Shaping a nanobody against a bacterial oxidoreductase

A lone lysine supplies the only positively charged side chain in the patch we are looking at. It sits on a strand, beside a helix rich in small residues, on our target, a bacterial NAD(P)H-dependent oxidoreductase.

Here is the target's sequence: MKITVLVGNPGAKSRTLALAQSLAEAIVSRLGLDDAAVQTIDLADHASELFDWGSATVSAFNTAVAGSDLVLVASPTYKAAYTGMLKAFLDRYDTNGLAGVIAIPVMTGGSPAHMLAPDTTLRPLLVELGASVPTRSLYVMTSQLDGMDAIFSQWLDANERALAGALRIPA

And here is the starting binder, a nanobody: QVQLQESGGGLVQAGGSLRLSCAASGSIFSSDVMGWYRQAPGKQRELVAVIYGRKTTYADSVKGRFTISRDNAKNTVYLQMDSLRPEDTAVYYCNALSLSTSVPSYWGQGTQVTVSS

This is the structural model for those sequences.
Amino acid sequence: MKITVLVGNPGAKSRTLALAQSLAEAIVSRLGLDDAAVQTIDLADHASELFDWGSATVSAFNTAVAGSDLVLVASPTYKAAYTGMLKAFLDRYDTNGLAGVIAIPVMTGGSPAHMLAPDTTLRPLLVELGASVPTRSLYVMTSQLDGMDAIFSQWLDANERALAGALRIPA
Amino acid sequence: QVQLQESGGGLVQAGGSLRLSCAASGSIFSSDVMGWYRQAPGKQRELVAVIYGRKTTYADSVKGRFTISRDNAKNTVYLQMDSLRPEDTAVYYCNALSLSTSVPSYWGQGTQVTVSS
């Protein structure tokens, strides 16, 4: 089982990254995936290369995301949507470039006014690229980060069956 | 510290075949993303093929003609190049990237492939 946390925050080691990594750990624990390989791609570390089509590093990240069983795709909310940085990375895929990938859109924000941003902006993008998004997206306000364990537990209670089914995990 | 050694380049006529090999040595290999890139004179280096686990990615210009494969027991990645064309002439570089670290990728020294018309 290969799990990738992909983070499109312009600043490295962001709160968005910490949230997404914690969600990946919660998923691994809840679904009993102790042998899963979990990797993190923090796009902030590679921002200058995202428009370089000859970049070996970004091309390798594109292939690793597309070769994952599960990808948590995480972004802060900028202008009610995902970041331009995340879009620049995802624009490098061909039609159906994420076929066979199970994806979870994850976004952080400062306002409940944007709580639907992951479902209205990020989910359609991932589906356009051929990913399957079997769960509800997760939106977490930065003010809620101290309580994220309870948020993850409730999210997993609602989404665990769909996620396990999509990943073909025996009951 | 990873070291990469390419081999299998040379001169071949158009329509011919070559097989490039890249032997890796060092502490890790099985979790790395491995790939082949090429640079023709006066051009930027471009992706040819990348492999991660069972996932492969090819440049449009080589799809159907080139095949990347990996032998984890030998720590070796291969590029089978069939139906070669003069525009495939370039220096071919092997690349490895570890996803488990923030360390930059590793490059081989390159092997010349020349396709005569």

Residues are numbered sequentially along each chain, not by an antibody scheme. Every structure and effect we discuss comes from a computed prediction of the interface, not from measurement.

At the start, the binder's CDR2 loop lays Tyr52 against that lysine, Lys2, and against the target's Thr63, Ala64 and Gly67. In CDR3, Leu97 and Leu99 meet the target's Phe61. Each variant is made from the best design so far, which we call the baseline.

We begin with isoleucine in place of Thr57, a CDR2 residue that hydrogen-bonds to the target's Thr63. For predicted binding, the substitution is strongly detrimental. No reliable arrangement of the complex emerges, so we can only infer that a purely hydrophobic side chain is a poor partner for the target's hydroxyl.

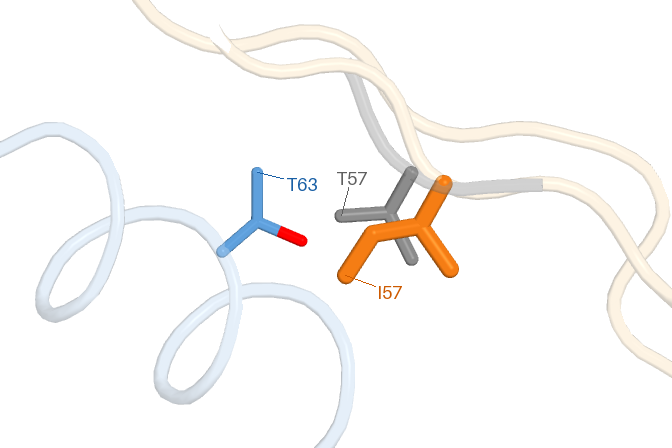
Isoleucine in place of Thr57 is shown near the target's Thr63, with the old side chain gray, the new one orange and the target blue. These views use one predicted model apiece and draw its polar contacts as dashes; some don't hold up in repeat predictions, and the text doesn't count them.

Next come tyrosine in place of Val33 in CDR1 and, in CDR3, phenylalanine in place of Leu97 and threonine in place of Ser105. Val33 rests on the target's Ala60 and Leu97 on its Phe61, while Ser105 has no lasting partner. This complex is predicted to be far looser than the baseline's. Its geometry is uncertain. Two new aromatic rings may crowd the helix, but we cannot separate the substitutions.

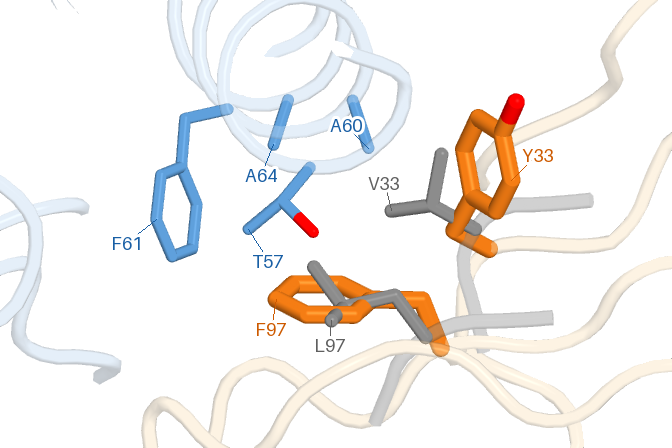
Phenylalanine in place of Leu97 and tyrosine in place of Val33 appear with the target's Ala60, Phe61 and Ala64.

Now take threonine in place of Ile28 and aspartate in place of Ser31, both in CDR1, with alanine in place of Lys55 in CDR2. Of the old residues, only Lys55 holds contact with the target, at Ala66 and Gly67. The calculation suggests much better binding, and all three substitutions enter the baseline. Ala55 still meets Ala66, Thr28 stays free, and Asp31 grazes the target's Lys2, Ala37 and Gln39. Adding an acid and removing a lysine may suit the neighborhood of Lys2, though the credit belongs to the set.

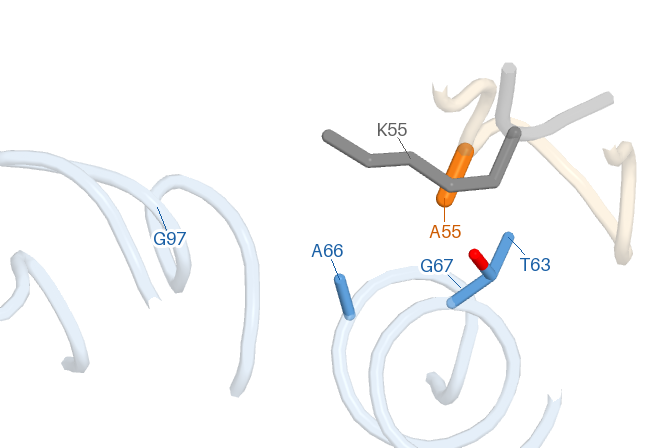
Alanine in place of Lys55 is drawn beside the target's Thr63, Ala66 and Gly67.

In this baseline, Arg54 of CDR2 forms a salt bridge with the target's Asp69 and a hydrogen bond to its Gly100 backbone. With leucine in place of Arg54, contact with the target is expected to weaken. Leu54 finds no steady partner, presumably because a hydrocarbon side chain offers neither charge nor hydrogen bonds. The arginine stays.

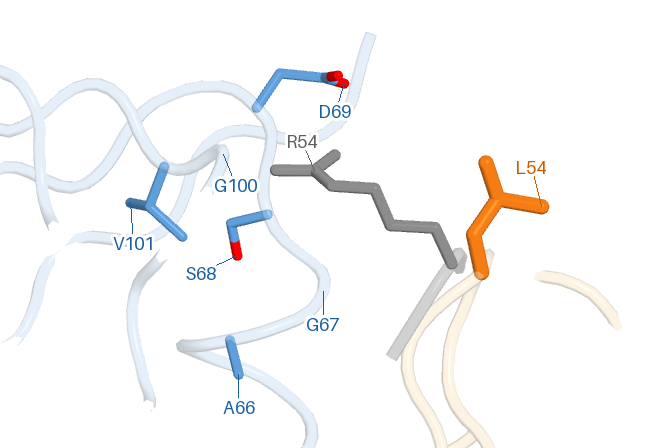
Leucine in place of Arg54 is shown with target residues including Asp69 and Gly100.

Consider alanine in place of Asp31 together with methionine in place of Gly53 in CDR2. Both old residues brush the target's Lys2, with Asp31 also near its Ala37 and Gln39, and Gly53 near its Gly67. In silico, affinity falls far below the baseline's. Met53 leans on Lys2, but Ala31 loses touch, and the binder's framework Asp60 comes close to the target's Asp94. Losing an acid near the lysine and bringing like charges together could both contribute.

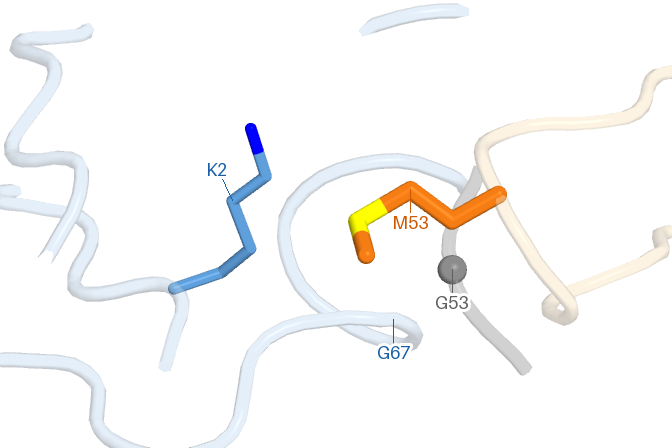
Methionine in place of Gly53 appears with the target's Lys2 and Gly67.

The next variant spans all three loops, with isoleucine in place of Val33, proline in place of Thr56 and leucine in place of Ser100. Val33 sits on the target's Ala60, while Thr56 and Ser100 skim its Thr63 and Gln39, respectively. For modelled binding, the combination is highly detrimental. The binder cannot be placed with confidence, so contacts offer no explanation. Proline restricts the backbone and might distort CDR2.

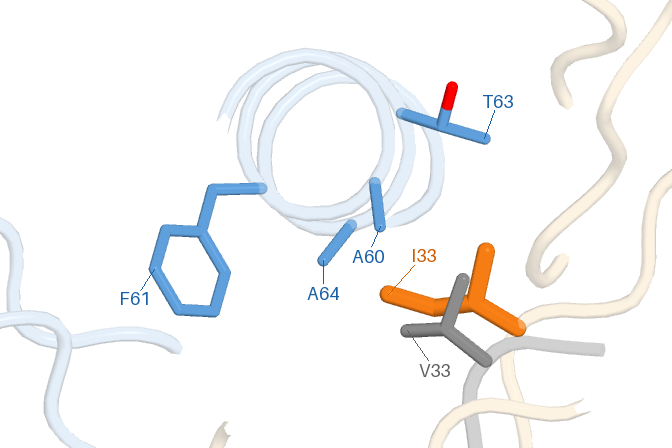
Isoleucine in place of Val33 is drawn with the target's Ala60, Phe61, Thr63 and Ala64.

We turn to threonine in place of Val33, valine in place of Ala55 and proline in place of Leu99. On the target, Val33 touches Ala60, Ala55 touches Ala66, and Leu99 covers Gln39, Phe61 and Ala64. The predicted complex is much looser than the baseline's, and has no dependable structure. Trading leucine for proline plausibly costs both hydrophobic contact and loop shape, although the other substitutions may share the blame.

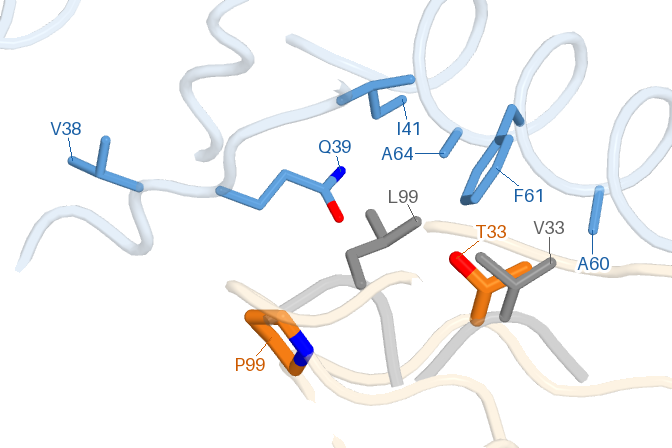
Proline in place of Leu99 and threonine in place of Val33 are shown with the target's Gln39, Ala60, Phe61 and Ala64.

Another variant has threonine in place of Tyr52, serine in place of Ala55 and asparagine in place of Leu99. Between them, the old residues cover the target's Lys2, Gln39 and much of the helix from Phe61 to Gly67. Computation suggests far poorer binding. There is no trustworthy complex to inspect, but these polar replacements probably give up too much nonpolar surface.

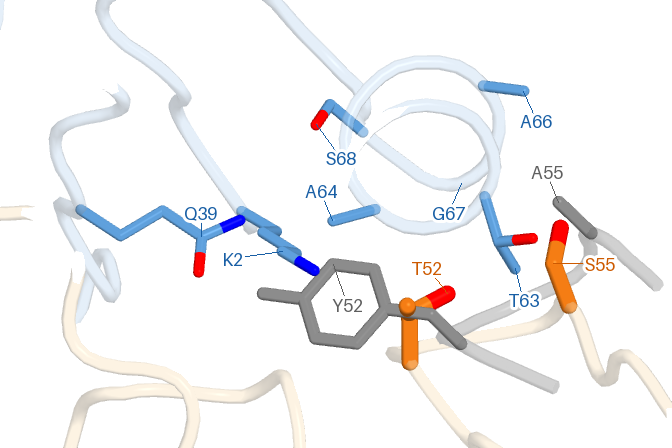
Threonine in place of Tyr52 and serine in place of Ala55 appear with the target's Lys2, Thr63, Ala64, Ala66 and Gly67.

Now we pair isoleucine in place of Val33 with asparagine in place of Gly53. The valine contacts the target's Ala60, and the glycine just reaches its Lys2 and Gly67. With this pair applied, binding is predicted to strengthen, and both join the baseline. Ile33 spans the target's Ala60 and Ala64, while Asn53 settles against Lys2 and Gly67 and hydrogen-bonds to the latter's backbone. The binder's Asp31 also gains a salt bridge to Lys2, and its Leu99 reaches the target's Ile41. An amide may suit the exposed backbone at the helix's end, though neither substitution is tested alone. Evidently Ile33, earlier part of a losing set, is acceptable in this company.

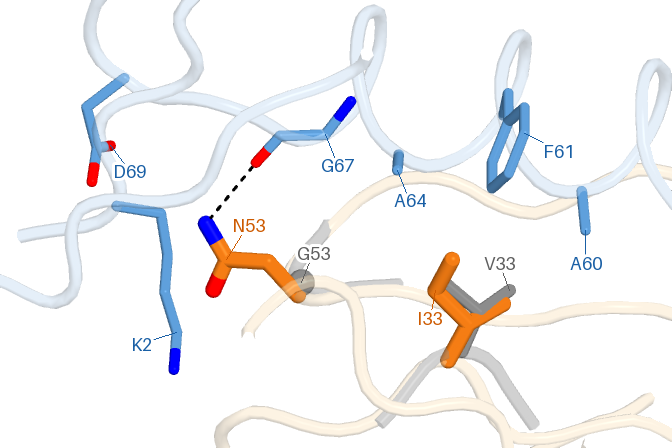
Isoleucine in place of Val33 and asparagine in place of Gly53 are drawn with the target's Lys2, Ala60, Ala64 and Gly67.

In CDR3 we next have arginine in place of Thr101, which makes no sustained contact with the target. In silico, affinity improves greatly, and this becomes the baseline. Yet Arg101 has no steady partner either. The binder even loses the backbone hydrogen bond from Asp31 to the target's Gln39, along with the contacts of Ile33 with the target's Ala60 and Leu97 with its Phe61. The contacts do not explain this gain, though longer-range attraction or altered loop shape might.

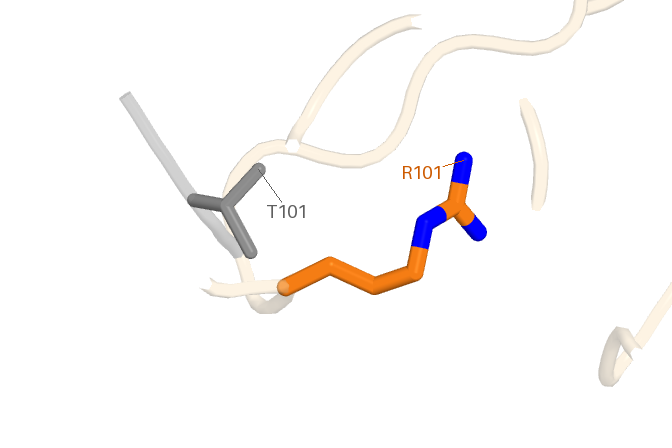
Arginine in place of Thr101 is shown, with no target residue close enough to draw.

One step along is glycine in place of Ser102, likewise free of lasting contact. For predicted binding, this is detrimental. Gly102 remains off the target, and the binder's Leu99 actually adds contact with the target's Gln39. One possible reason is that glycine makes the loop more flexible and costlier to hold in position.

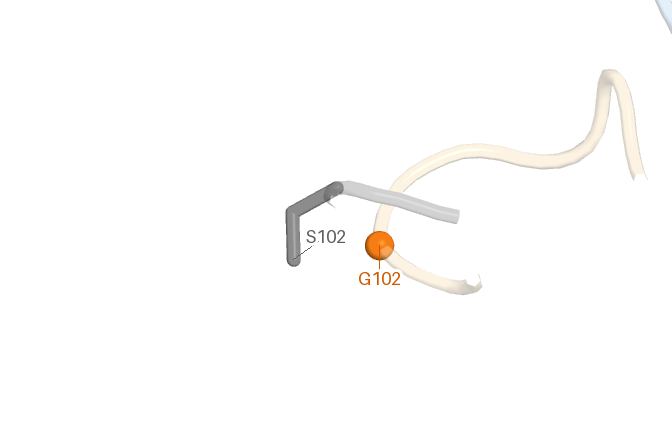
Glycine in place of Ser102 appears without any target residue in drawing range.

Then come arginine in place of Ala55 and isoleucine in place of Leu99. The alanine lies against the target's Ala66, and the leucine against its Ile41 and Phe61. The modelled complex is likely far looser than the baseline's. Arg55 nevertheless touches the target's Thr63, Ala66 and Gly67 and hydrogen-bonds to its backbone at Gly97 and Ala99, while the binder's Ile99 keeps the leucine's partners and adds Gln39. Elsewhere in the binder, Ile33, Thr57 and Leu97 gain contacts, but Asp31, Tyr52 and Asn53 lose their packing against the target's Ala37, Thr63 and Gly67, respectively. The new contacts may come at the price of a better overall fit.

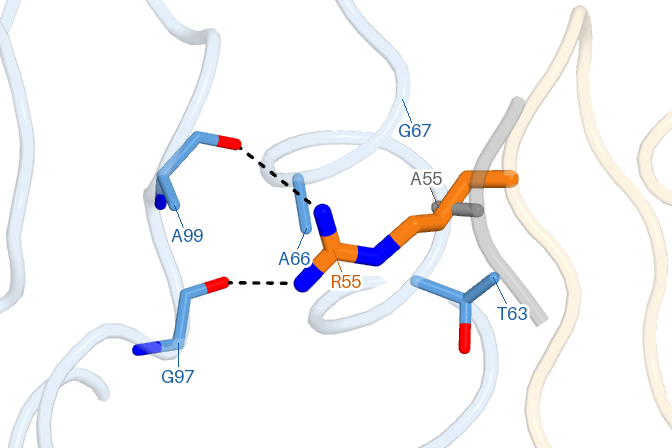
Arginine in place of Ala55 is drawn with the target's Thr63, Ala66, Gly67, Gly97 and Ala99.

Take glutamate in place of Val103, a CDR3 residue with no regular target partner. The calculation suggests essentially unchanged binding, so the baseline keeps valine. Glu103 also stays clear of the target, which probably explains why such different chemistry is tolerated.

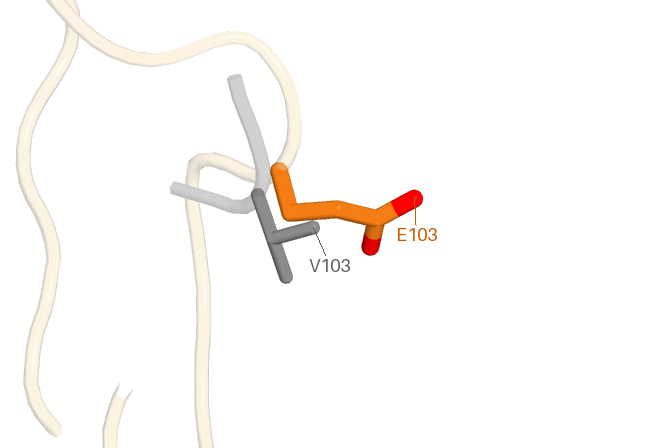
Glutamate in place of Val103 is shown, with the target too distant to draw.

Back in CDR2, we have histidine in place of Tyr52, which lies across the target's Lys2, Thr63, Ala64 and Gly67. With this substitution, binding is expected to weaken sharply. His52 keeps the helix contacts but loses Lys2. The binder's framework Leu47 also leaves the target's Ala56, while its Leu99 picks up Gln39. Tyrosine's greater reach seems to matter for bridging helix and strand.

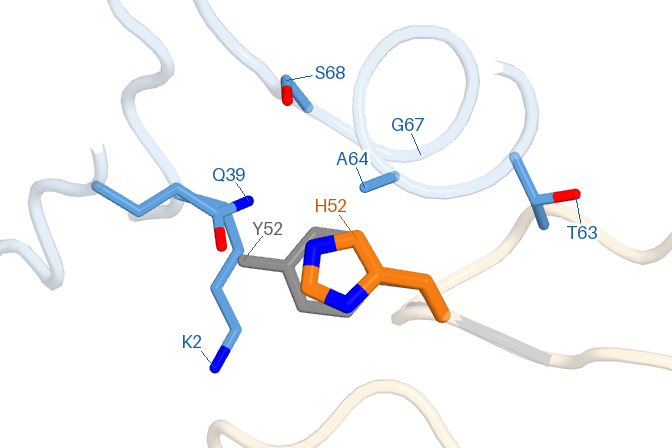
Histidine in place of Tyr52 appears with the target's Lys2, Thr63, Ala64 and Gly67.

Now combine asparagine in place of Thr57, leucine in place of Ser100 and glutamate in place of Val103. Thr57 hydrogen-bonds to the target's Thr63, Ser100 grazes its Val38, and Val103 is free. In silico, affinity is on par with the baseline, which stays as it is. Asn57 only brushes the target's Ser59 and Thr63, while Leu100 and Leu99 meet its Gln39. The binder's Arg54 gains the target's Gly67, and Asp31 loses Ala37. A small polar residue may suffice at position 57 without the hydrogen bond, or gains and losses may cancel.

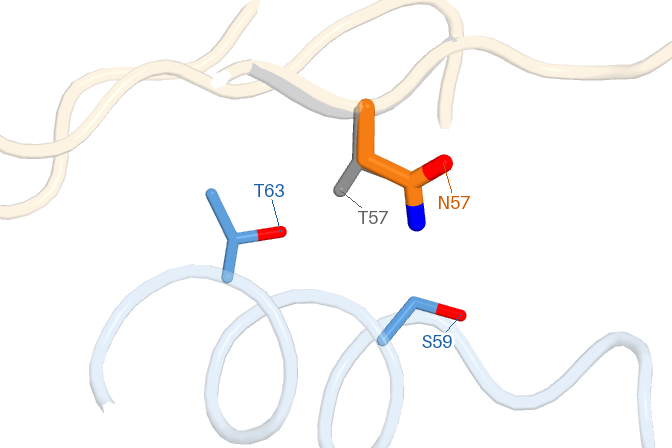
Asparagine in place of Thr57 is drawn beside the target's Ser59 and Thr63.

The best design overall therefore carries Thr28, Asp31, Ile33, Asn53, Ala55 and Arg101. It is predicted to bind far better than the starting nanobody, through a confidently modelled interface.

Here is its sequence: QVQLQESGGGLVQAGGSLRLSCAASGSTFSDDIMGWYRQAPGKQRELVAVIYNRATTYADSVKGRFTISRDNAKNTVYLQMDSLRPEDTAVYYCNALSLSRSVPSYWGQGTQVTVSS

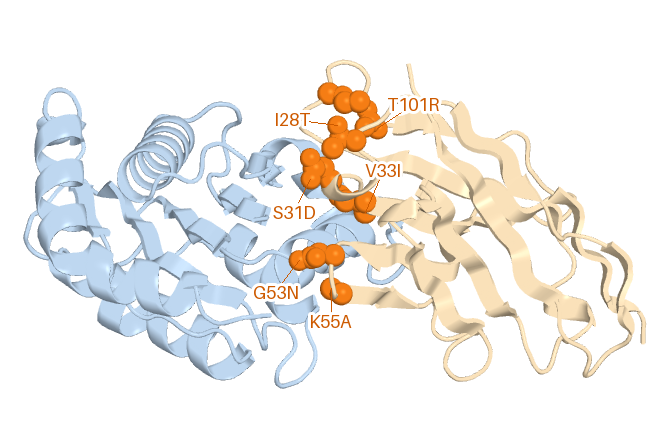
The whole final complex shows the target in pale blue and the binder in pale orange, with side chains that differ from the start as orange spheres.

So what does this target want from a binder? The predictions favor an interface centered on CDR2, with tyrosine at 52 reaching from the target's helix to Lys2, arginine at 54 pairing with its Asp69, and a small polar residue at 57 facing its Thr63. From grouped substitutions, and so less certainly, they favor an acid at 31 for the target's Lys2, an amide at 53 for its Gly67 backbone, alanine at 55 against its Ala66, and aliphatic side chains at 33 and 99 against its Ala64, Ile41 and Phe61. They also strongly favor arginine at 101, for reasons the contacts do not reveal.

They disfavor histidine at binder position 52, hydrophobic replacements at 54 or 57, and glycine at 102. Combinations that bring proline into the loops, aromatic rings to 33 and 97, or anything larger than alanine to 55 also fare badly in the predictions, even where new contacts appear.